Substitutions in a minibinder against a bacterial ACT domain-containing protein

A strand leucine stands out in the site on this bacterial ACT domain-containing protein, because both the first and third helices of a 64-residue minibinder rest on it. All structures and binding effects described here are inferred by computation, not observed experimentally.

Target sequence: MATRKEFSVTMENRPGTLAQMCAELAERNVNVVALMSIEHGGKSLVRMLVDKPAPAVKALDALGYQYSQGEVLTTAVANRPGTLGKVVKVLGEAGVNINYAYLGAEGEGQRHLLLVLSVSDTERGKTLVK

Starting binder sequence: SVEEQLLLAKVNKAVDDWFLSADKGDKKGYEEAKKKIYEVADEIIEKAPRMKLFGFMIINFLKS

Predicted complex (target, then binder):
């Protein structure tokens, strides 16, 4: 399991803002590997992984969005059932809290399902999930 | 495309709900979120040809 940089972007809670961000990323040839959006009143918090962070920063700057970067855990999930339950069990038994989770696609032809996890202790979580 | 990214965001809202329900032991929320993930995965398979494999992989992931 590897750590990756995650963008956290704050924007107005309306449908056009997410679409606008995605269009700007596409203009700069940035692929969105994983994406989730959470609403908090009039704002949306968008979390994403991208293949090219530097041009993504330029896209976010051009749009004037507030953003930050953090670390999340990633693992490629096999095409077999049960992987989520195993991950939750391993981290829970070690006392590592999971803040949120989402999915992405990576690899040639987007053949690999990617599980993205934000955890309370990234370094410890990294060693526990293989 | 933008539409594909919006579908990705939609399914991942349900995935996050499902995960949190499982973590809390919320059986009702777990089943509701799981049902929603299937619904959005089917929508992905139908509407987003370039993401069709992703939709099938999500369904297989849920069959545990």
């Amino acid at each position: 399991m590897a750590t990756r940089k995650e963008f956290s972007v704050t924007m107005e809670n309306r449908p056009g803002t997410l679409a606008q961000m995605c269009a700007e990323l596409a203009e700069r040839n940035v692929n969105v590997v994983a994406l989730m959006s959470i609403e908090h009143g009039g704002k949306s918090l968008v979390r994403m992984l991208v293949d090219k962070p530097a041009p993504a920063v330029k896209a976010l700057d051009a749009l004037g969005y507030q953003y930050s970067q953090g670390e999340v855990l990633t693992t490629a999930v096999a095409n077999r059932p049960g992987t989520l339950g195993k991950v939750v069990k391993v981290l829970g038994e070690a006392g590592v809290n999971i803040n949120y989770a989402y999915l992405g696609a990576e690899g040639e032809g987007q053949r690999h399902l990617l599980l993205v996890l934000s955890v309370s202790d990234t370094e410890r979580g990294k060693t526990l999930v293989k | 495309s933008v539409e594909e990214q919006l579908l990705l965001a939609k399914v991942n809202k349900a995935v996050d709900d499902w995960f949190l329900s499982a973590d809390k032991g919320d059986k009702k929320g777990y089943e509701e979120a799981k049902k929603k993930i299937y619904e959005v995965a089917d929508e992905i398979i139908e509407k987003a040809p370039r993401m069709k494999l992703f939709g099938f992989m999500i369904i297989n992931f849920l069959k545990s």

That leucine is target Leu103. Each variant is made from the template, meaning the best design so far, and compared with it. Substitutions carry forward only where stated.

(1) Here Leu8Val/Asp16Pro/Phe19Pro sharply lowers predicted binding. In the template's first helix, Leu8 touches target Ala34 and Leu35, Asp16 hydrogen-bonds to the target backbone at Ala101, and Phe19 lies among target Leu84, Val88 and Ile98. The variant yields no reliable model of the complex. Two prolines probably disrupt the helix, although no substitution is isolated.

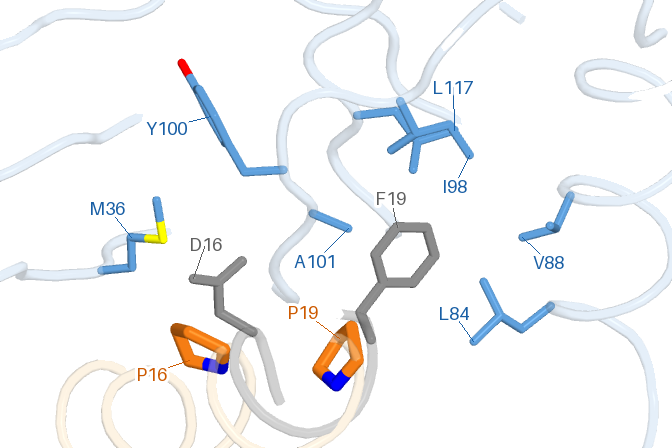
Phe19Pro and Asp16Pro near target Met36, Leu84 and Ala101, with old side chains gray, new ones orange and target residues blue. Here and below, any dashes link polar atoms that lie close in one sampled model; the text goes by what most predictions agree on, which may be fewer bonds.

(2) With Asn12Gln, the binder is predicted to bind far more weakly than the template. Binder Asn12 hydrogen-bonds to the backbone of target Leu35 and Leu103, bridging two strands. The variant cannot be placed with confidence. Glutamine keeps the amide but adds a methylene, which suggests that this bridge depends on side-chain length.

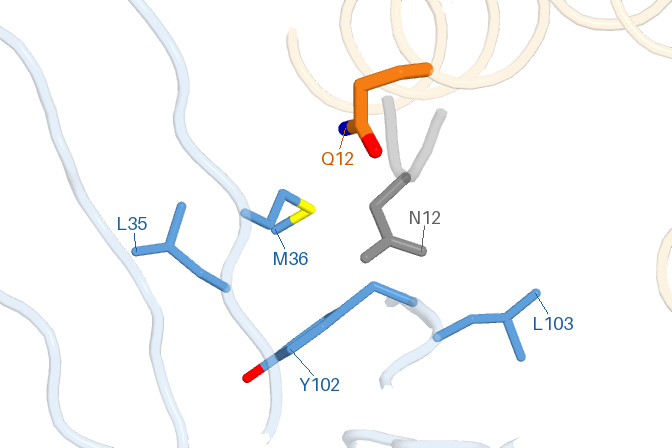
Asn12Gln beside target Leu35, Met36, Tyr102 and Leu103.

(3) Relative to the template, Phe19Ser/Asp23Leu/Ile58Leu is expected to strongly disfavor complex formation. Binder Asp23 has no steady partner and Ile58 only grazes the target, whereas Phe19 occupies a hydrophobic patch. Losing that ring is the likeliest cause, but the substitutions are combined and the new arrangement is uncertain.

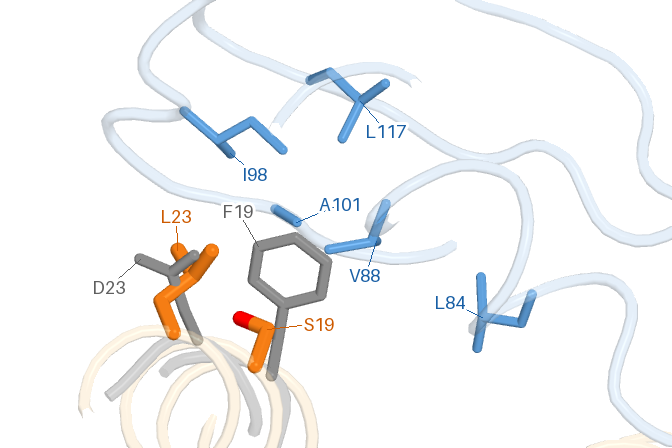
Phe19Ser and Asp23Leu with target Leu84, Val88 and Ile98.

(4) Predicted affinity for the Asp16Leu variant stays about the same, and the template is retained. Leucine gives up the hydrogen bond to target Ala101, keeps contact with target Met36 and adds Tyr100. The extra nonpolar contact may offset the lost bond.

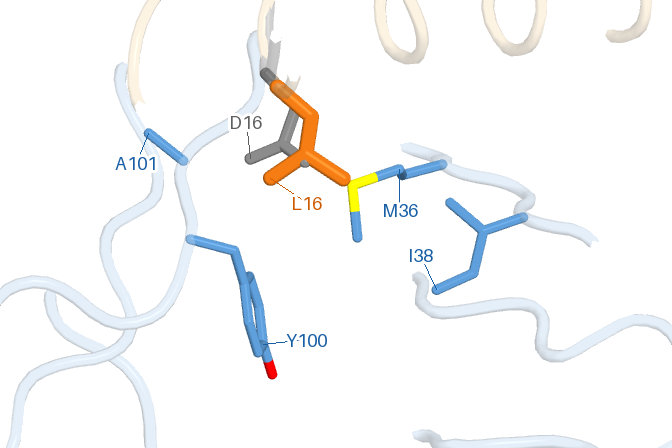
Asp16Leu among target Met36, Tyr100 and Ala101.

(5) Against the target, Val15Met/Met57Glu/Phe61Gln is predicted to perform worse than the template. Binder Val15 originally touches target Leu103, Met57 lies along target Arg111 to Leu113, and Phe61 meets target Val77 and Leu84. Polar replacements in the third helix may weaken this packing, but no dependable structure is available to show it.

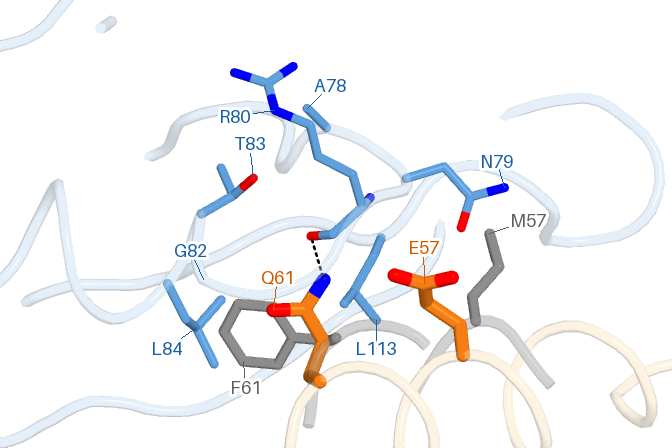
Phe61Gln and Met57Glu near target Asn79, Leu84 and Leu113.

(6) Here Asp23Gln greatly raises predicted binding, and the variant becomes the template. Where aspartate makes no lasting contact, glutamine rests against target Ile98 and hydrogen-bonds to its backbone. A longer, uncharged side chain appears to suit this spot, even though binder Phe19 loses target Val88 and binder Phe61 loses target Leu84.

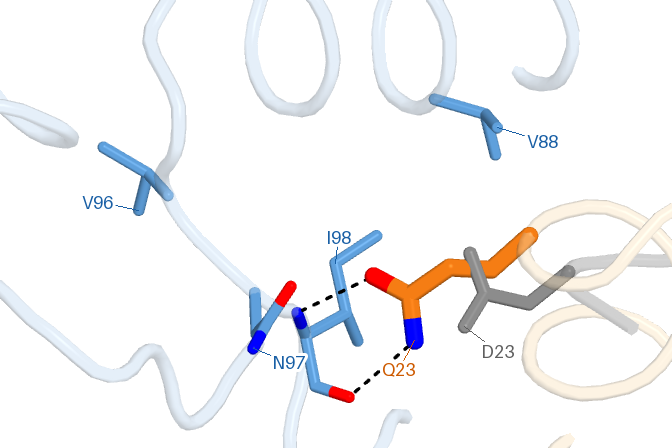
Asp23Gln beside target Val88, Asn97 and Ile98.

(7) The Phe19Tyr/Tyr30Ala binder is computed to bind much more weakly than the template. Binder Tyr19 keeps most of the phenylalanine's partners, and Tyr30 only brushes target Leu84 before its replacement, so the contacts explain little. Burying a hydroxyl may be costly, or the binder's second helix may need its tyrosine for support.

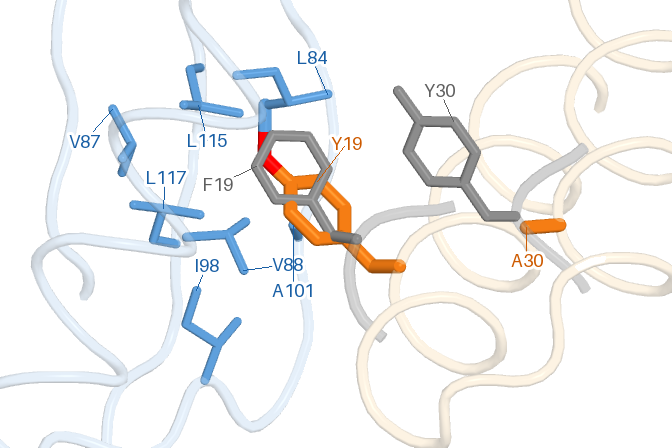
Phe19Tyr and Tyr30Ala with target Leu84, Val88 and Leu115.

(8) Relative to the template, Gln5Ser/Asp16Ala seems to disfavor the modelled complex. Binder Ser5 still reaches target Cys22, but Ala16 loses the bond to target Ala101 and scarcely reaches Met36. Unlike leucine, alanine offers little packing in exchange, which may account for the decline, though the serine could contribute.

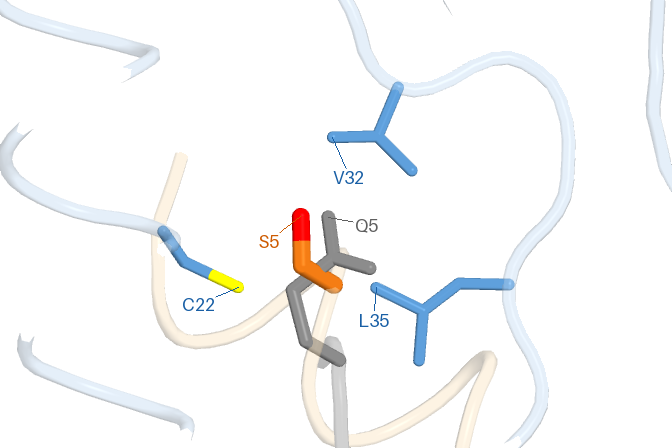
Gln5Ser near target Cys22, Val32 and Leu35.

(9) Predicted affinity for Asp16Asn/Phe61Asn goes up, and both substitutions enter the template. Binder Asn16 preserves the aspartate's contacts without its charge. Binder Asn61 leaves target Val77 and Leu103 for Asn79 and Leu84, hydrogen-bonds to target Thr83 and forms a main-chain bond with target Gly82. Either the removed charge or the new bonds could be responsible.

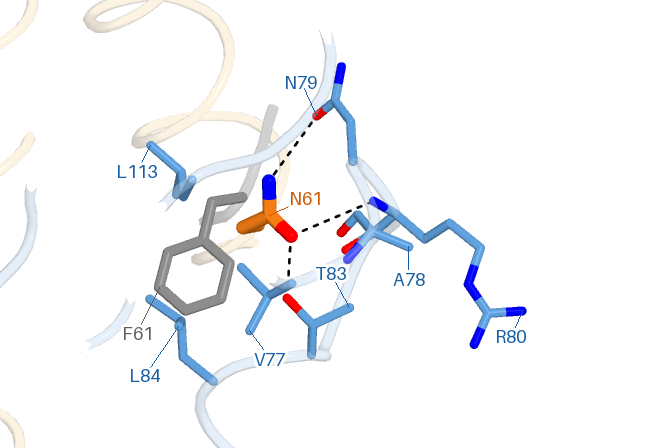
Phe61Asn among target Val77, Asn79, Thr83 and Leu84.

(10) Against the target, Phe19Gln performs worse than the template in the prediction. Glutamine touches target Val88, Ile98 and Ala101 but lacks the ring's contacts with Leu84 and Leu115. Binder Ala22 also parts from target Val88. An amide is probably a poor match for this hydrophobic patch.

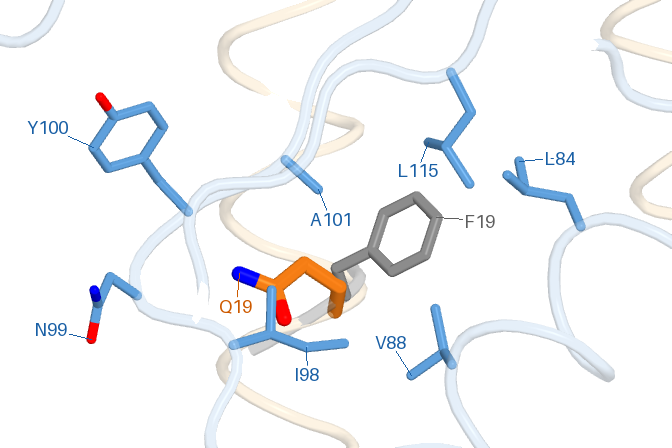
Phe19Gln with target Leu84, Val88, Ala101 and Leu115.

(11) Here Leu6Gln/Asn16Val/Asn60Leu lowers computed binding steeply. In the template, Leu6 covers target Leu18 and Ala19, Asn16 bonds to target Ala101, and Asn60 hydrogen-bonds to target Asn79. Each substitution reverses the polarity of a contacting side chain, and without a trustworthy model their effects cannot be separated.

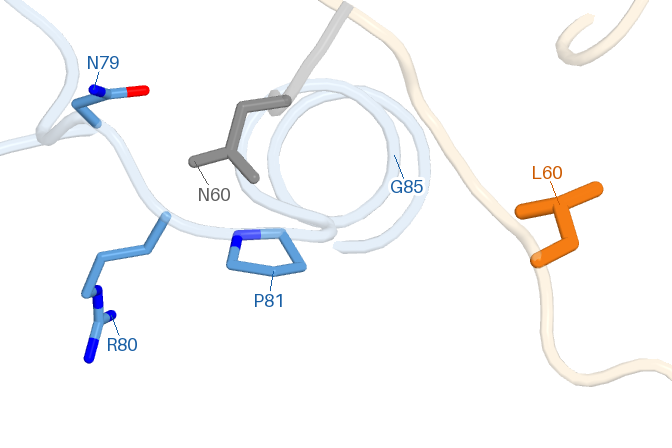
Asn60Leu near target Asn79 and Pro81, with the variant superimposed on the template's pose.

(12) With Ala9Gln/Phe54Met, the binder is expected to bind more weakly than the template. Binder Gln9 adds a hydrogen bond to target Ser37, and Met54 keeps the ring's partners, target Leu103 to Ala105 and Leu113. However, binder Val2 and Leu6 lose contacts with the target helix bearing Ala19 and Cys22. Glutamine may displace the binder's N-terminal end, or methionine may fit less snugly.

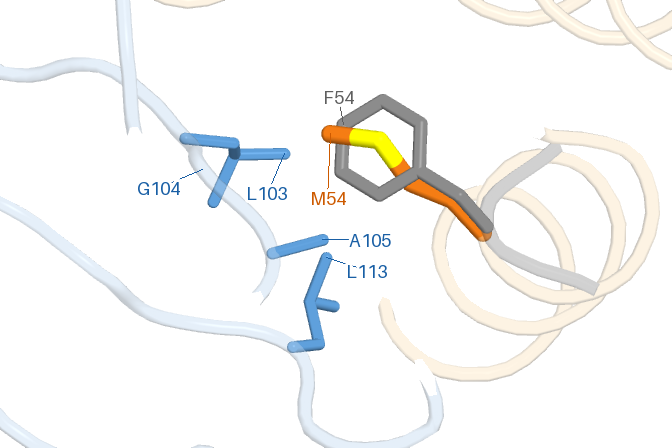
Phe54Met against target Leu103, Gly104, Ala105 and Leu113.

(13) Relative to the template, Leu53Arg/Ile58Val/Asn61Val is predicted to favor complex formation, and all three substitutions carry forward. Binder Arg53 replaces a marginal contact with a hydrogen bond to the backbone of target Gln110, while Val58 retains target Leu103 and Leu113. Binder Val61 meets target Val77, and its main chain bonds to that of target Gly82, Thr83 and Leu84. The third helix may seat more closely, though no single substitution can be credited.

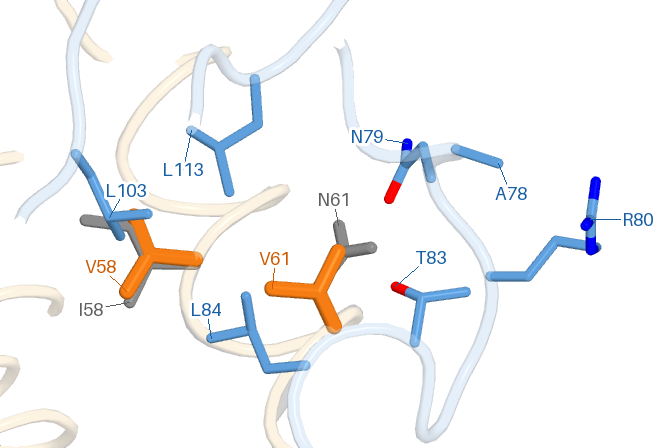
Asn61Val and Ile58Val with target Thr83, Leu84, Leu103 and Leu113.

(14) Predicted affinity for Gln5Phe/Asn12Arg/Phe19Val drops substantially. Binder Arg12 bonds to the backbone of target Ser37 instead of bridging Leu35 and Leu103. Binder Val19 loses target Leu84, Val88 and Leu115, while binder Phe5 changes partners and Val2 leaves the target helix. New hydrogen bonds elsewhere apparently fail to compensate.

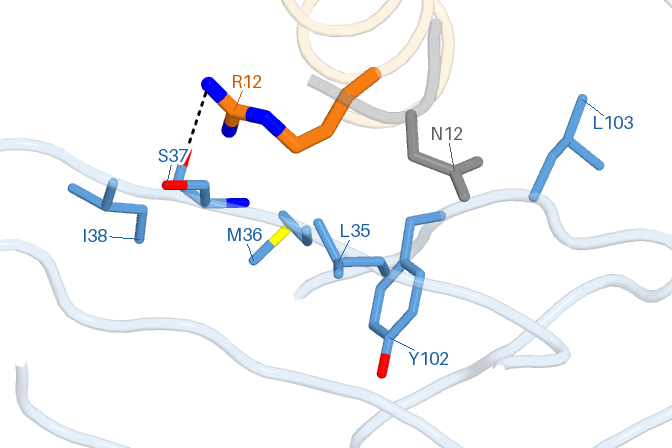
Asn12Arg beside target Leu35, Met36, Ser37 and Leu103.

(15) Against the target, Asn12Leu/Lys13Met/Arg53Ser is computed to perform far worse than the template. No convincing complex emerges. Leucine cannot make the bridging bonds of binder Asn12, and serine is probably too short to reach target Gln110. Binder Lys13 has little contact to lose, so the other two substitutions are the likelier causes.

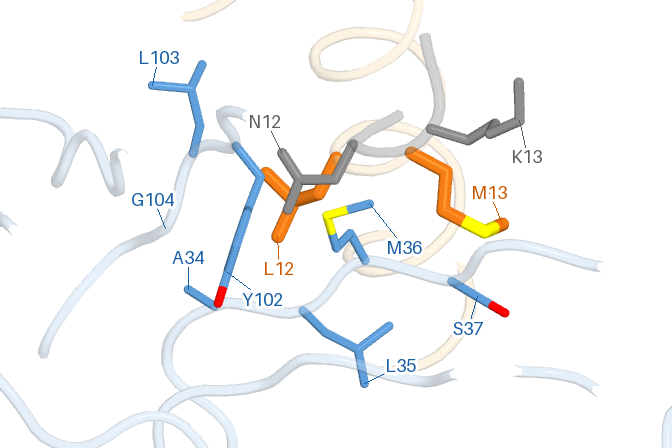
Asn12Leu and Lys13Met near target Leu35, Met36 and Leu103.

(16) Here Gln23Leu keeps predicted binding roughly steady, and the template keeps glutamine. Leucine loses the backbone bond to target Ile98 but lies against target Val88, Leu91 and Ile98. The bond thus appears replaceable, and glutamine's advantage over aspartate may reflect added packing or the absence of charge.

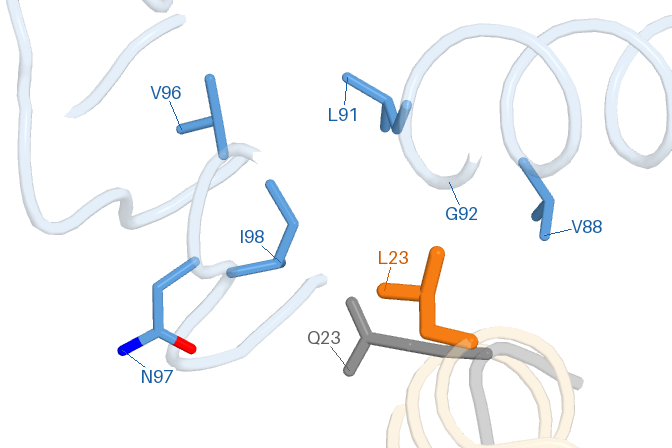
Gln23Leu among target Val88, Leu91 and Ile98.

(17) The Leu6Met/Leu8Gln binder is modelled to bind about as strongly as the template, which stays unchanged. Binder Met6 keeps target Leu18 and Ala19 and adds Pro15. Binder Gln8 trades contact with target Leu35 for a bond to the Val33 backbone. These gains may balance the main-chain bonds that binder Val61 loses to target Gly82 and Thr83.

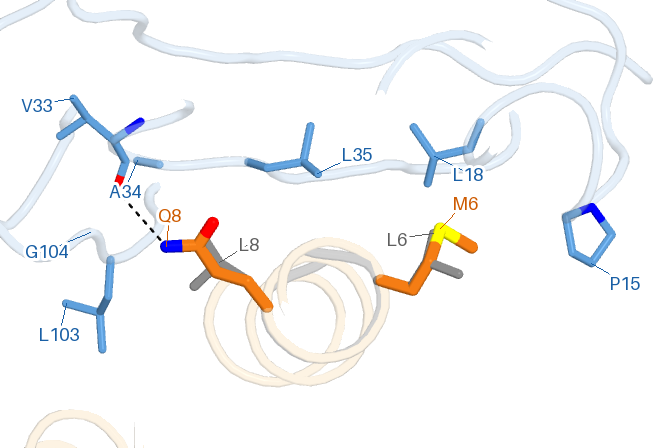
Leu8Gln and Leu6Met with target Pro15, Leu18, Val33 and Ala34.

The best design overall is variant 13, whose predicted binding is far better than that of the start and whose interface is modelled with confidence. It differs from the start by Asp16Asn/Asp23Gln/Leu53Arg/Ile58Val/Phe61Val.

Final binder sequence: SVEEQLLLAKVNKAVNDWFLSAQKGDKKGYEEAKKKIYEVADEIIEKAPRMKRFGFMVINVLKS

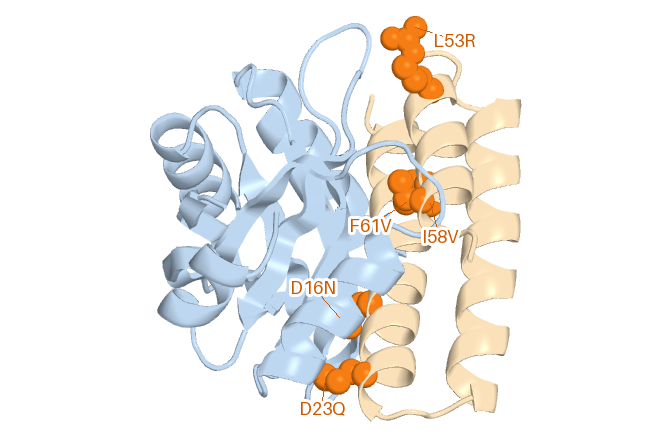
The final complex, with the target pale blue, the binder pale orange and side chains that differ from the start as orange spheres.

The predictions favor a first helix anchored by Asn12, whose short amide bridges the backbones of target Leu35 and Leu103, and by Phe19, whose ring fills the hydrophobic patch around target Leu84 and Ala101. Binder position 23 prefers an uncharged side chain that reaches target Ile98, with glutamine and leucine about equal. Position 16 accepts aspartate or asparagine for a hydrogen bond, or leucine for packing against target Met36 and Tyr100.

In the binder's third helix, the evidence comes only from combined substitutions. The favored arrangement has Phe54 and Val58 over target Leu103 and Leu113, Arg53 and Asn60 bonding to target loops, and a compact Val61 whose main chain meets target Gly82 to Leu84. The predictions argue against prolines in the first helix, longer or nonpolar replacements for Asn12, smaller or more polar replacements for Phe19, and aspartate at position 23.